The target was the CxxC motif-containing protein from Eubacteriales.

Target sequence: MKKTDKHQELICIICPRGCRLTAETGPDGKLEISGNSCPRGIEYARQELTAPMRVLTALMRLQNMEKPVSVKTDRPVPKALLFDCAAEIYRTHPAPPVRRGDILIRDLCGTGCNVVATRDAIAGESR

Starting nanobody, numbered sequentially along the chain: DVQLQASGGGSVQAGGSLRLSCVASQNINNFVYLGWYRQVPGSQRERVALIYLGTPKYAGSVEGRFTISRDNAKNSIYLQMNNLKPEDSAVYYCRAVNDYSYWGQGTQVTVSS

Folding the sequences together gives this model.
């Protein structure tokens, strides 16, 4: 495997400036971040490159309904947990009715993130 | 590369206690998520306890009985299990997460009636 000079680029999303960040891996394996206009850009780059976070969107089945409801996490979850998070969503079947914004799973995979509905789902035969 | 070595399992009577240990091959401050899971044959692995961004959390079935902790100097994660019940019998796995998810090899806990 080559080297300690790995080079990565990303855009900082901490503020509207959108700084173009450069991350280089030094000989000791530590990341050196540049291109940031403030210290928060450094922390953002470190987290994104060492523990990336993603909002998860999915389809969730409800009890006694064929059509699933669209859902999302209300905060980003670690990328390395996306499979676990999706599996918990697939195993969970809330009862209708569901309104947009309802929390359908609390504390998904222990991340503090909730799964919320992104649309209404009302069973025609359930009240 | 990260390796996790779990230990401390064994057989114990209901009401007893065990302490599980998990030693990491690198600094555990490098992980945002540290946890203990358990699995019985024929079932899916379930989350038991975790520390996420420094905050401990527990499954409802073990809250008040189990305590997760860490010792940064020893690169170790612990699970203190008190008031054990037969339904706590399982293989227990430690987990550490950063850009990847790493698992220990598991340690068997058996709780007799």
């Amino acid at each position: 495997m080559k080297k300690t000079d790995k080079h990565q680029e990303l855009i900082c999303i901490i503020c509207p400036r959108g700084c173009r960040l450069t991350a280089e891996t030094g000989p000791d394996g530590k990341l050196e971040i540049s291109g940031n206009s403030c210290p928060r850009g450094i922390e953002y780059a470190r987290q994104e490159l060492t523990a990336p976070m993603r909002v998860l969107t999915a389809l969730m089945r409800l009890q006694n309904m064929e059509k699933p409801v669209s859902v999302k996490t209300d905060r980003p979850v670690p990328k390395a947990l996306l499979f676990d998070c999706a599996a918990e969503i697939y195993r969970t079947h809330p009862a209708p009715p569901v309104r947009r914004g309802d929390i359908l799973i609390r504390d998904l995979c222990g991340t503090g993130c909730n799964v919320v509905a992104t649309r209404d789902a009302i069973a025609g035969e359930s009240r | 590369d990260v390796q996790l070595q779990a230990s401390g399992g064994g057989s114990v009577q209901a009401g007893g206690s065990l302490r599980l240990s998990c030693v990491a091959s690198q600094n555990i401050n490098n992980f945002v998520y540290l946890g203990w899971y358990r699995q019985v044959p024929g079932s899916q692995r379930e989350r038991v306890a975790l520390i996420y961004l420094g905050t401990p959390k527990y499954a409802g079935s073990v809250e008040g009985r189990f305590t997760i902790s860490r010792d940064n100097a020893k690169n170790s994660i612990y699970l203190q299990m008190n008031n054990l019940k037969p339904e706590d019998s399982a293989v227990y796995y430690c987990r550490a997460v950063n850009d990847y998810s790493y698992w220990g090899q598991g340690t068997q806990v058996t709780v007799s009636s």

All structures, and all verdicts on whether a mutation helped, hurt or left binding alone, came from computation rather than measurement.

The first variant combined L50→I and K57→R in the binder's CDR2, and it scored far above the starting design. L50 had only grazed the target's C109 and G110, whereas I50 packed against G110. R57 kept the lysine's salt bridge to target D107 and shifted its packing from G110 to T111 and G112. Elsewhere, binder Y33 reached target T111, and binder R47 gained a salt bridge to E88 and contact with G110. Together the mutations seemed to improve the fit around this glycine-rich target loop, and the variant became the baseline.

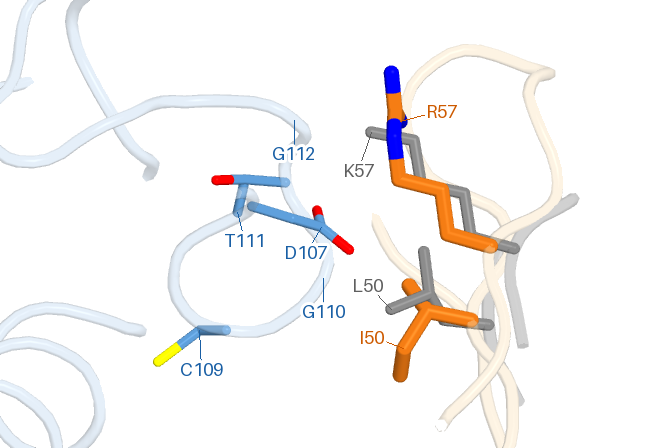
K57→R and L50→I beside target D107 and C109 to G112, with old side chains gray, new ones orange and target residues blue. Throughout, dashed lines are the polar contacts of just the one model drawn; a bond that most other predictions lack is treated as absent in the text.

R57→Y was predicted to weaken binding greatly. The complex could not be modelled reliably, so the new contacts were unknown. Tyrosine has no positive charge, which made loss of the salt bridge to target D107 a likely cause.

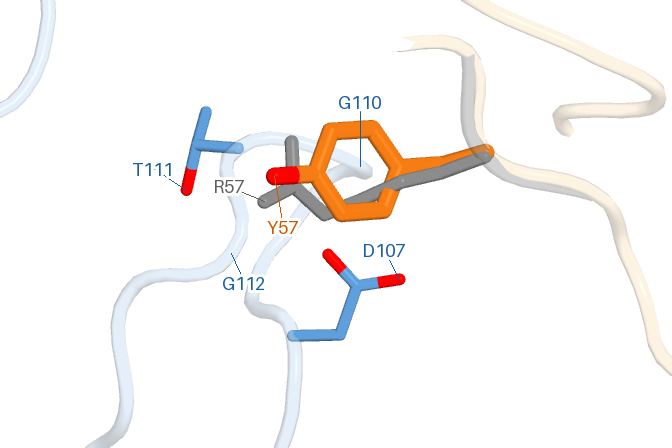
R57→Y laid onto the baseline pose, near target D107, G110, T111 and G112.

R57→K with Y100→S scored below the baseline. Lysine still paired with target D107 but gave up the packing on T111 and G112, and binder Y33 also lost T111. Position 100, in CDR3, only brushed target A80 before and after, so the contacts pointed toward position 57 without isolating it.

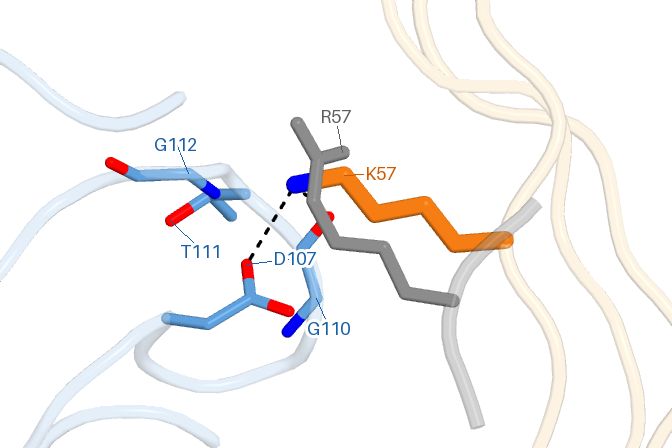
R57→K beside target D107, G110, T111 and G112.

Y33→S, in CDR1, left predicted binding about the same. Tyrosine had rested on target L81 and T111 and hydrogen-bonded to the C109 backbone, while serine made no lasting contact. Binder R47 lost its salt bridge and R57 its packing. New contacts may have compensated: binder V32 met target P78, and R57 bonded to the G110 backbone. The baseline kept Y33.

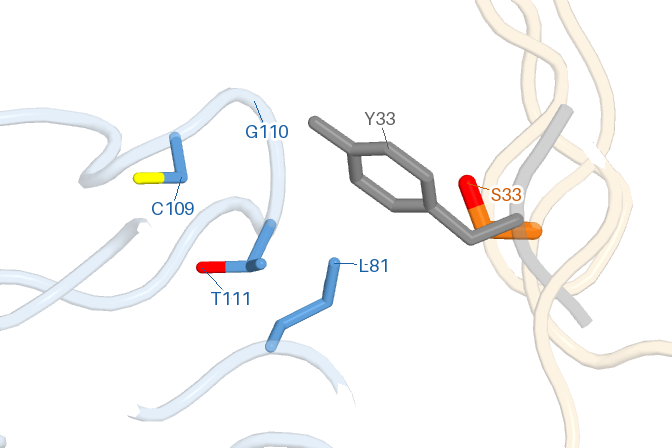
Y33→S with target L81, C109, G110 and T111.

The combination of Y33→G, D99→F and Y100→V fell far below the baseline. Glycine lost the tyrosine's contacts, and binder R47 parted from target E88. F99 kept the aspartate's contact with target P52, adding M1 and a backbone hydrogen bond to T50, while position 100 stayed peripheral. Since serine had been tolerated at 33, the lost contacts alone did not explain the drop.

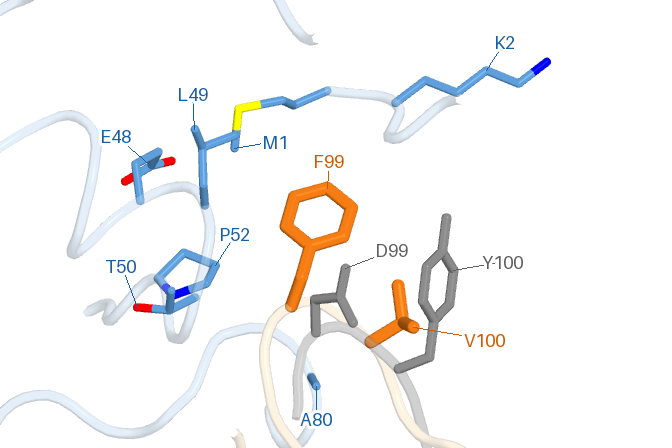
D99→F and Y100→V among target M1, K2, E48, L49, T50, P52 and A80.

On its own, D99→M was predicted to strengthen binding. Aspartate had packed only on target P52; methionine also reached L49, and its backbone hydrogen-bonded to that of T50. A flexible, nonpolar side chain plausibly suited this leucine and proline surface. M99 joined the baseline.

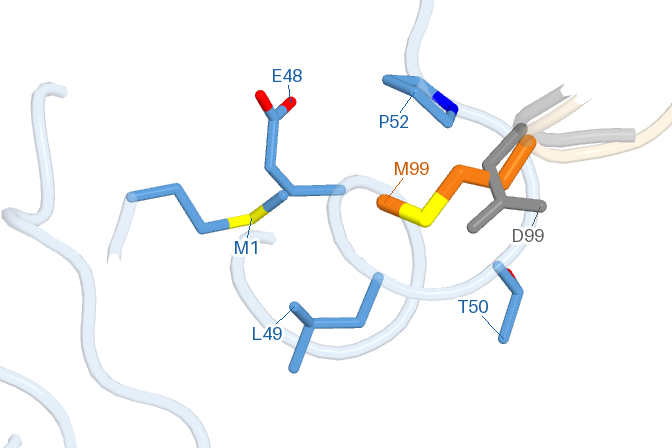
D99→M near target M1, E48, L49, T50 and P52.

A variant carrying Y52→L, M99→V and Y100→L scored far below that baseline and gave no dependable model. Y52 had lain against target P78 and T111, M99 against L49 and P52, and Y100 at the edge near K3 and A80. Shorter side chains may have fallen short of these surfaces, but no single mutation could be blamed.

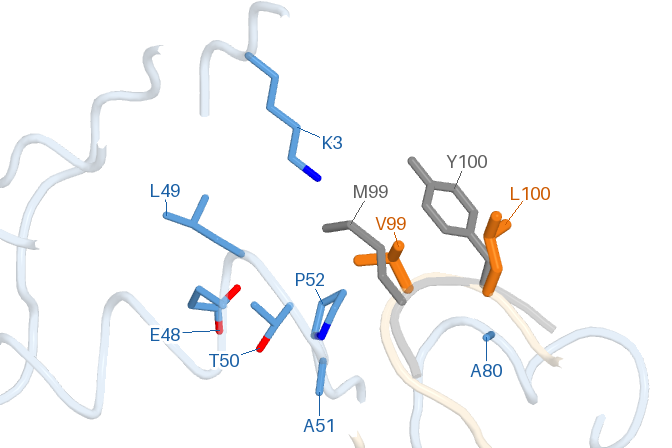
M99→V and Y100→L with target K3, E48 to P52 and A80.

Predicted binding weakened with V97→L in CDR3. Valine had touched target L81, and leucine added P78 and A80, yet binder Y33 lost its contact with T111. Because binder residues 33 and 97 both leaned on L81, the larger leucine may have crowded the tyrosine. Extra contact at one position did not ensure a better interface.

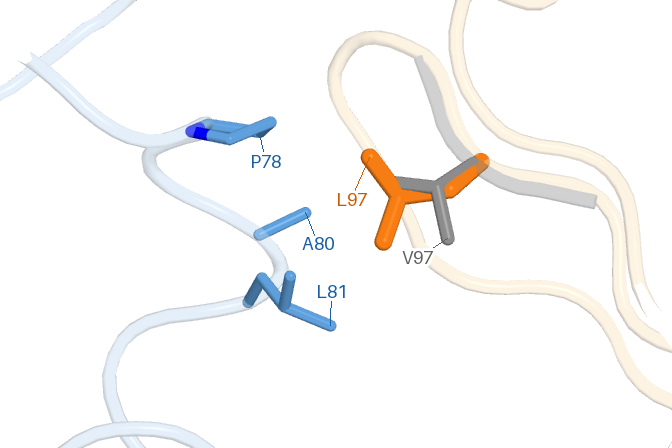
V97→L against target P78, A80 and L81.

Together, I50→V, Y52→E and R95→G were predicted to weaken binding sharply, and the binder could not be placed with confidence. The mutations trimmed the side chain on target G110, replaced the ring on P78 and T111 with a charge, and removed the salt-bridge partner of D84. Any of these could have contributed.

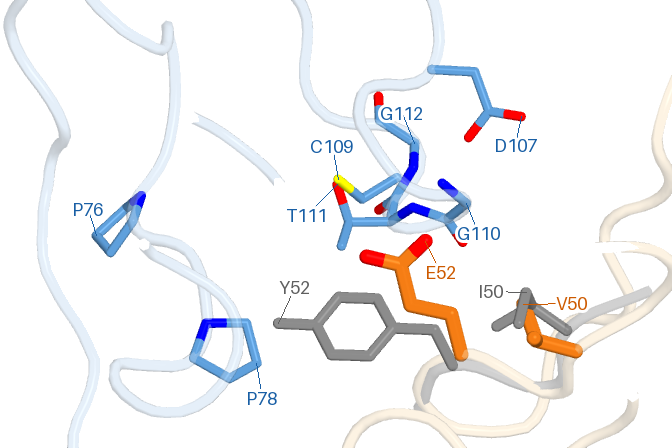
Y52→E and I50→V laid onto the baseline pose, near target P76, P78, D107 and C109 to G112.

Pairing V97→L with M99→D scored below the baseline. L97 added target A80 to the L81 contact, and binder Y33 again lost T111. D99 held on to target P52 and the T50 backbone bond but not L49, while binder R57 gained packing on G110. The result fitted the proposed crowding between 33 and 97, although the aspartate might have shared the cost.

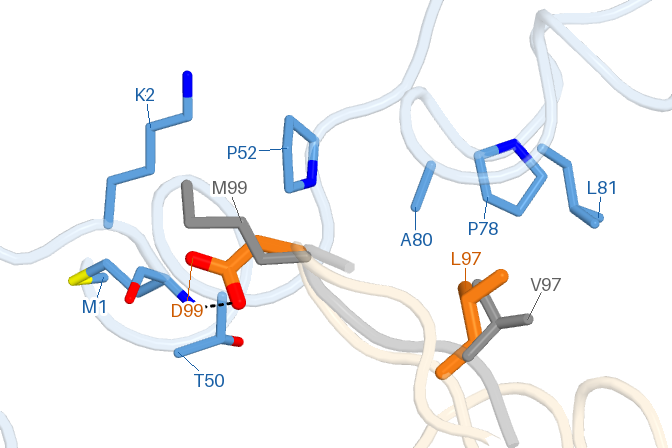
M99→D and V97→L with target M1, K2, T50, P52, P78, A80 and L81.

R57→K alone scored far below the baseline. The salt bridge to target D107 survived, but packing on T111 and G112 disappeared, as did the contacts of binder Y33 with T111 and binder R47 with G110. Positive charge was apparently not enough. Arginine's broad, flat guanidinium group probably let it pair with the aspartate and lie along the loop at once.

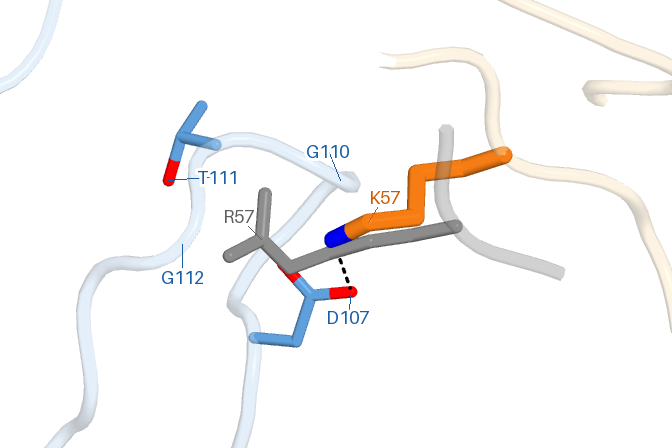
R57→K near target D107 and G110 to G112.

Y33→L, L53→F and V97→L were jointly predicted to strengthen binding. L33 kept target L81 but gave up T111 and the C109 hydrogen bond. F53 reached target M53, where the binder's leucine had made no stable contact, and L97 spread from L81 onto P78 and A80. Binder R47 lost its salt bridge to E88, and R57 lost G112. A smaller residue at 33 may have made room for L97, and the new ring on methionine may have helped, but their shares were not separated. All three entered the baseline.

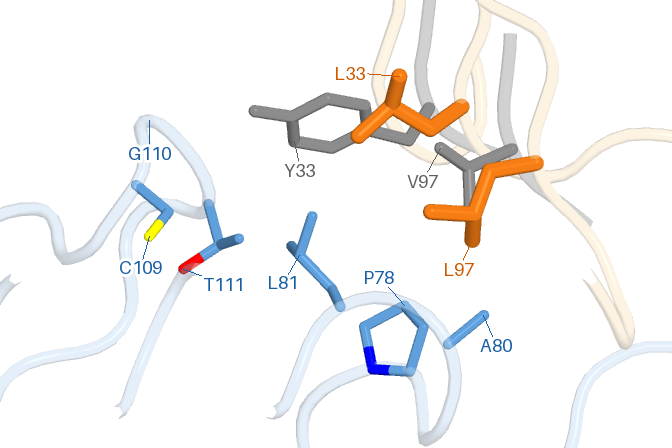
V97→L and Y33→L beside target P78, A80, L81 and C109 to T111.

In this setting, M99→D scored level with the baseline. Aspartate lost target L49 but kept P52 and the T50 backbone bond, which it had lacked before methionine was introduced. That bond may therefore have mattered more than the L49 contact. M99 stayed.

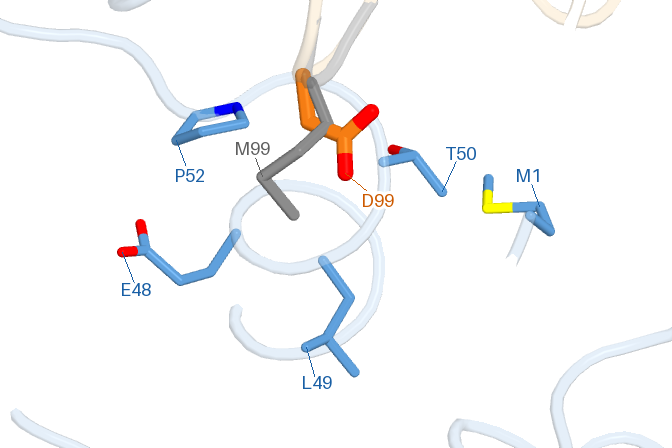
M99→D near target M1, E48, L49, T50 and P52.

N29→S made no appreciable difference to predicted binding and was not kept. Neither side chain at this CDR1 position engaged the target consistently.

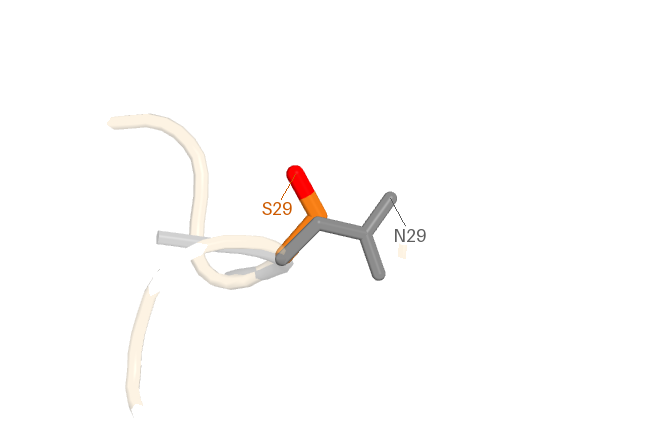
N29→S, with no target residue close enough to draw.

With M99→D and Y100→E, the design again scored about even with the baseline, which stood. D99 lost target L49 as before, and binder F53 picked up Q47. Y100 had skimmed target K3 and A80, and glutamate skimmed only A80, suggesting that this edge could accept negative charge.

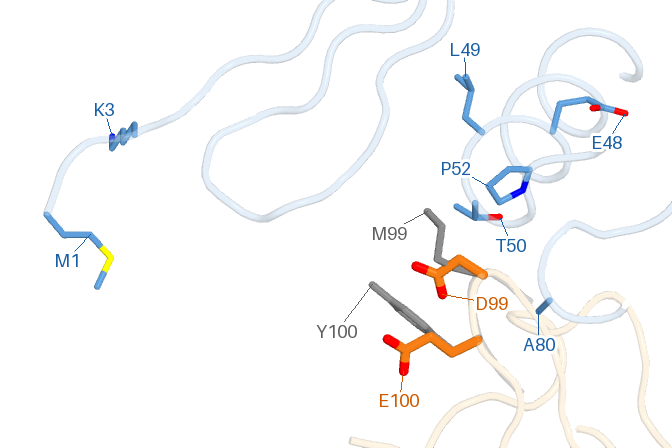
M99→D and Y100→E among target M1, K3, E48, L49, T50, P52 and A80.

Combining N29→S, M99→D and Y100→E preserved predicted binding without replacing the baseline. S29 made no regular contact, and E100 remained marginal. D99 traded target L49 for M1 while retaining P52 and the T50 bond, so the main contacts of this loop persisted.

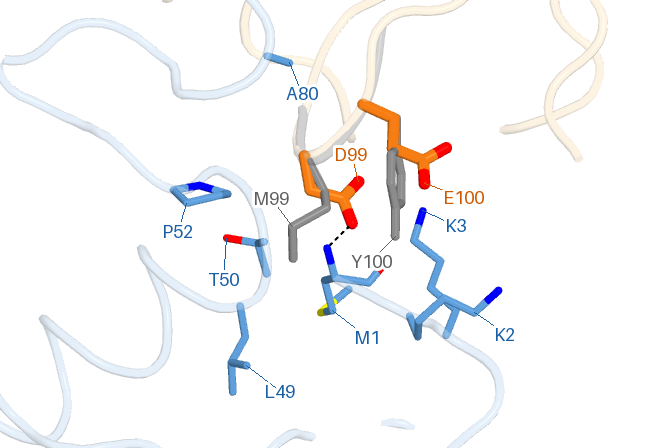
M99→D and Y100→E with target M1, K2, K3, L49, T50, P52 and A80.

I28→V with M99→D also roughly matched the baseline and was not carried forward. Neither residue at binder position 28 held a target contact, and D99 again exchanged target L49 for M1, apparently at little cost.

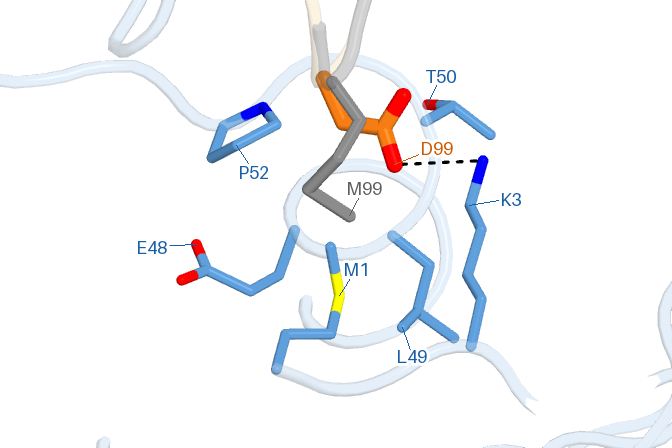
M99→D beside target M1, K3, E48, L49, T50 and P52.

R57→Y, L97→I and Y100→F together scored far below the baseline, with no trustworthy model of the complex. R57 had engaged target D107, the G110 backbone and T111; L97 had covered P78, A80 and L81; and Y100 had hardly touched the target. The earlier result for R57→Y alone made it the leading suspect, though the other mutations could have added to the loss.

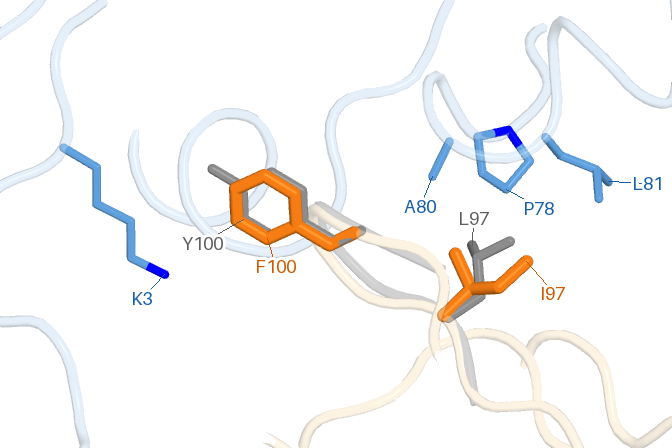
L97→I and Y100→F laid onto the baseline pose, near target K3, P78, A80 and L81.

Y52→Q with N98→S was predicted to weaken binding severely, and the binder's placement was again uncertain. Y52 had packed on target P78 and T111, whereas N98 had only brushed T50, A51 and A80. Loss of the aromatic ring against proline seemed the likelier cause, although N98 might have helped shape CDR3.

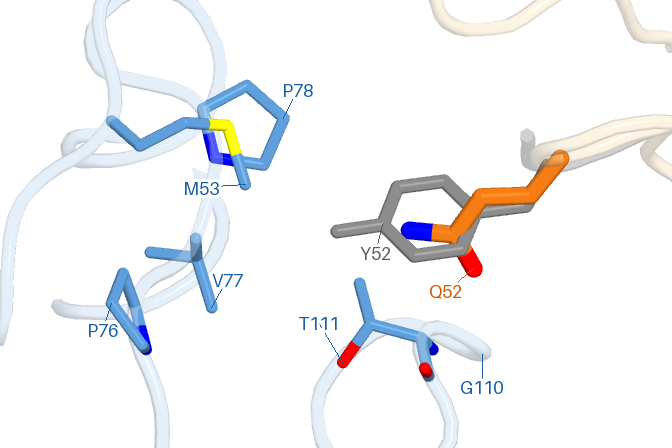
Y52→Q laid onto the baseline pose, near target M53, P76, V77, P78, G110 and T111.

The best design overall carried Y33→L, L50→I, L53→F, K57→R, V97→L and D99→M. It scored far above the start, and its interface was predicted with moderate confidence.

Final sequence: DVQLQASGGGSVQAGGSLRLSCVASQNINNFVLLGWYRQVPGSQRERVAIIYFGTPRYAGSVEGRFTISRDNAKNSIYLQMNNLKPEDSAVYYCRALNMYSYWGQGTQVTVSS

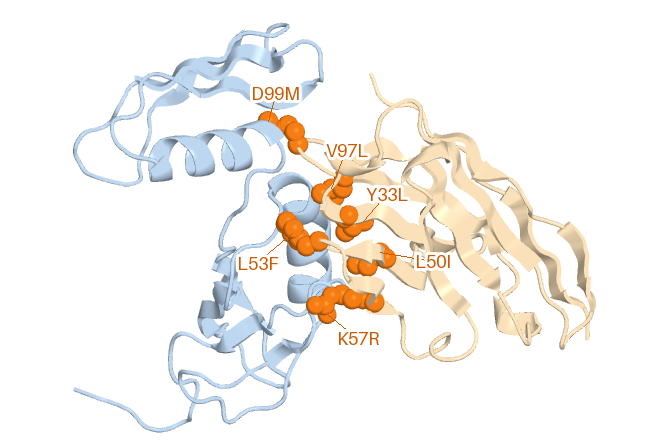
The final complex, with the target pale blue, the binder pale orange and side chains that differ from the start as orange spheres.

Against this target, the predictions most clearly favored arginine at binder position 57, paired with target D107 and lying along the neighboring loop. Both lysine and tyrosine were costly there. Binder I50 and R47 packed on the same loop, while R95 formed a salt bridge with target D84 and Q44 hydrogen-bonded to R91, though none of these was tested alone. Tyrosine at binder position 52, against target P78 and T111, also appeared important: every variant replacing it scored far lower, although each carried other mutations.

The favored nonpolar contacts placed binder L33 and L97 around target L81, binder F53 on target M53, and binder V32 on target A51. Binder position 99 accepted methionine or aspartate in the final setting, both touching target P52 and bonding to the T50 backbone, and positions 28, 29 and 100 showed some freedom. The predictions argued against replacing the binder's R57, removing the ring at 52, or installing L97 while a bulky tyrosine remained at 33.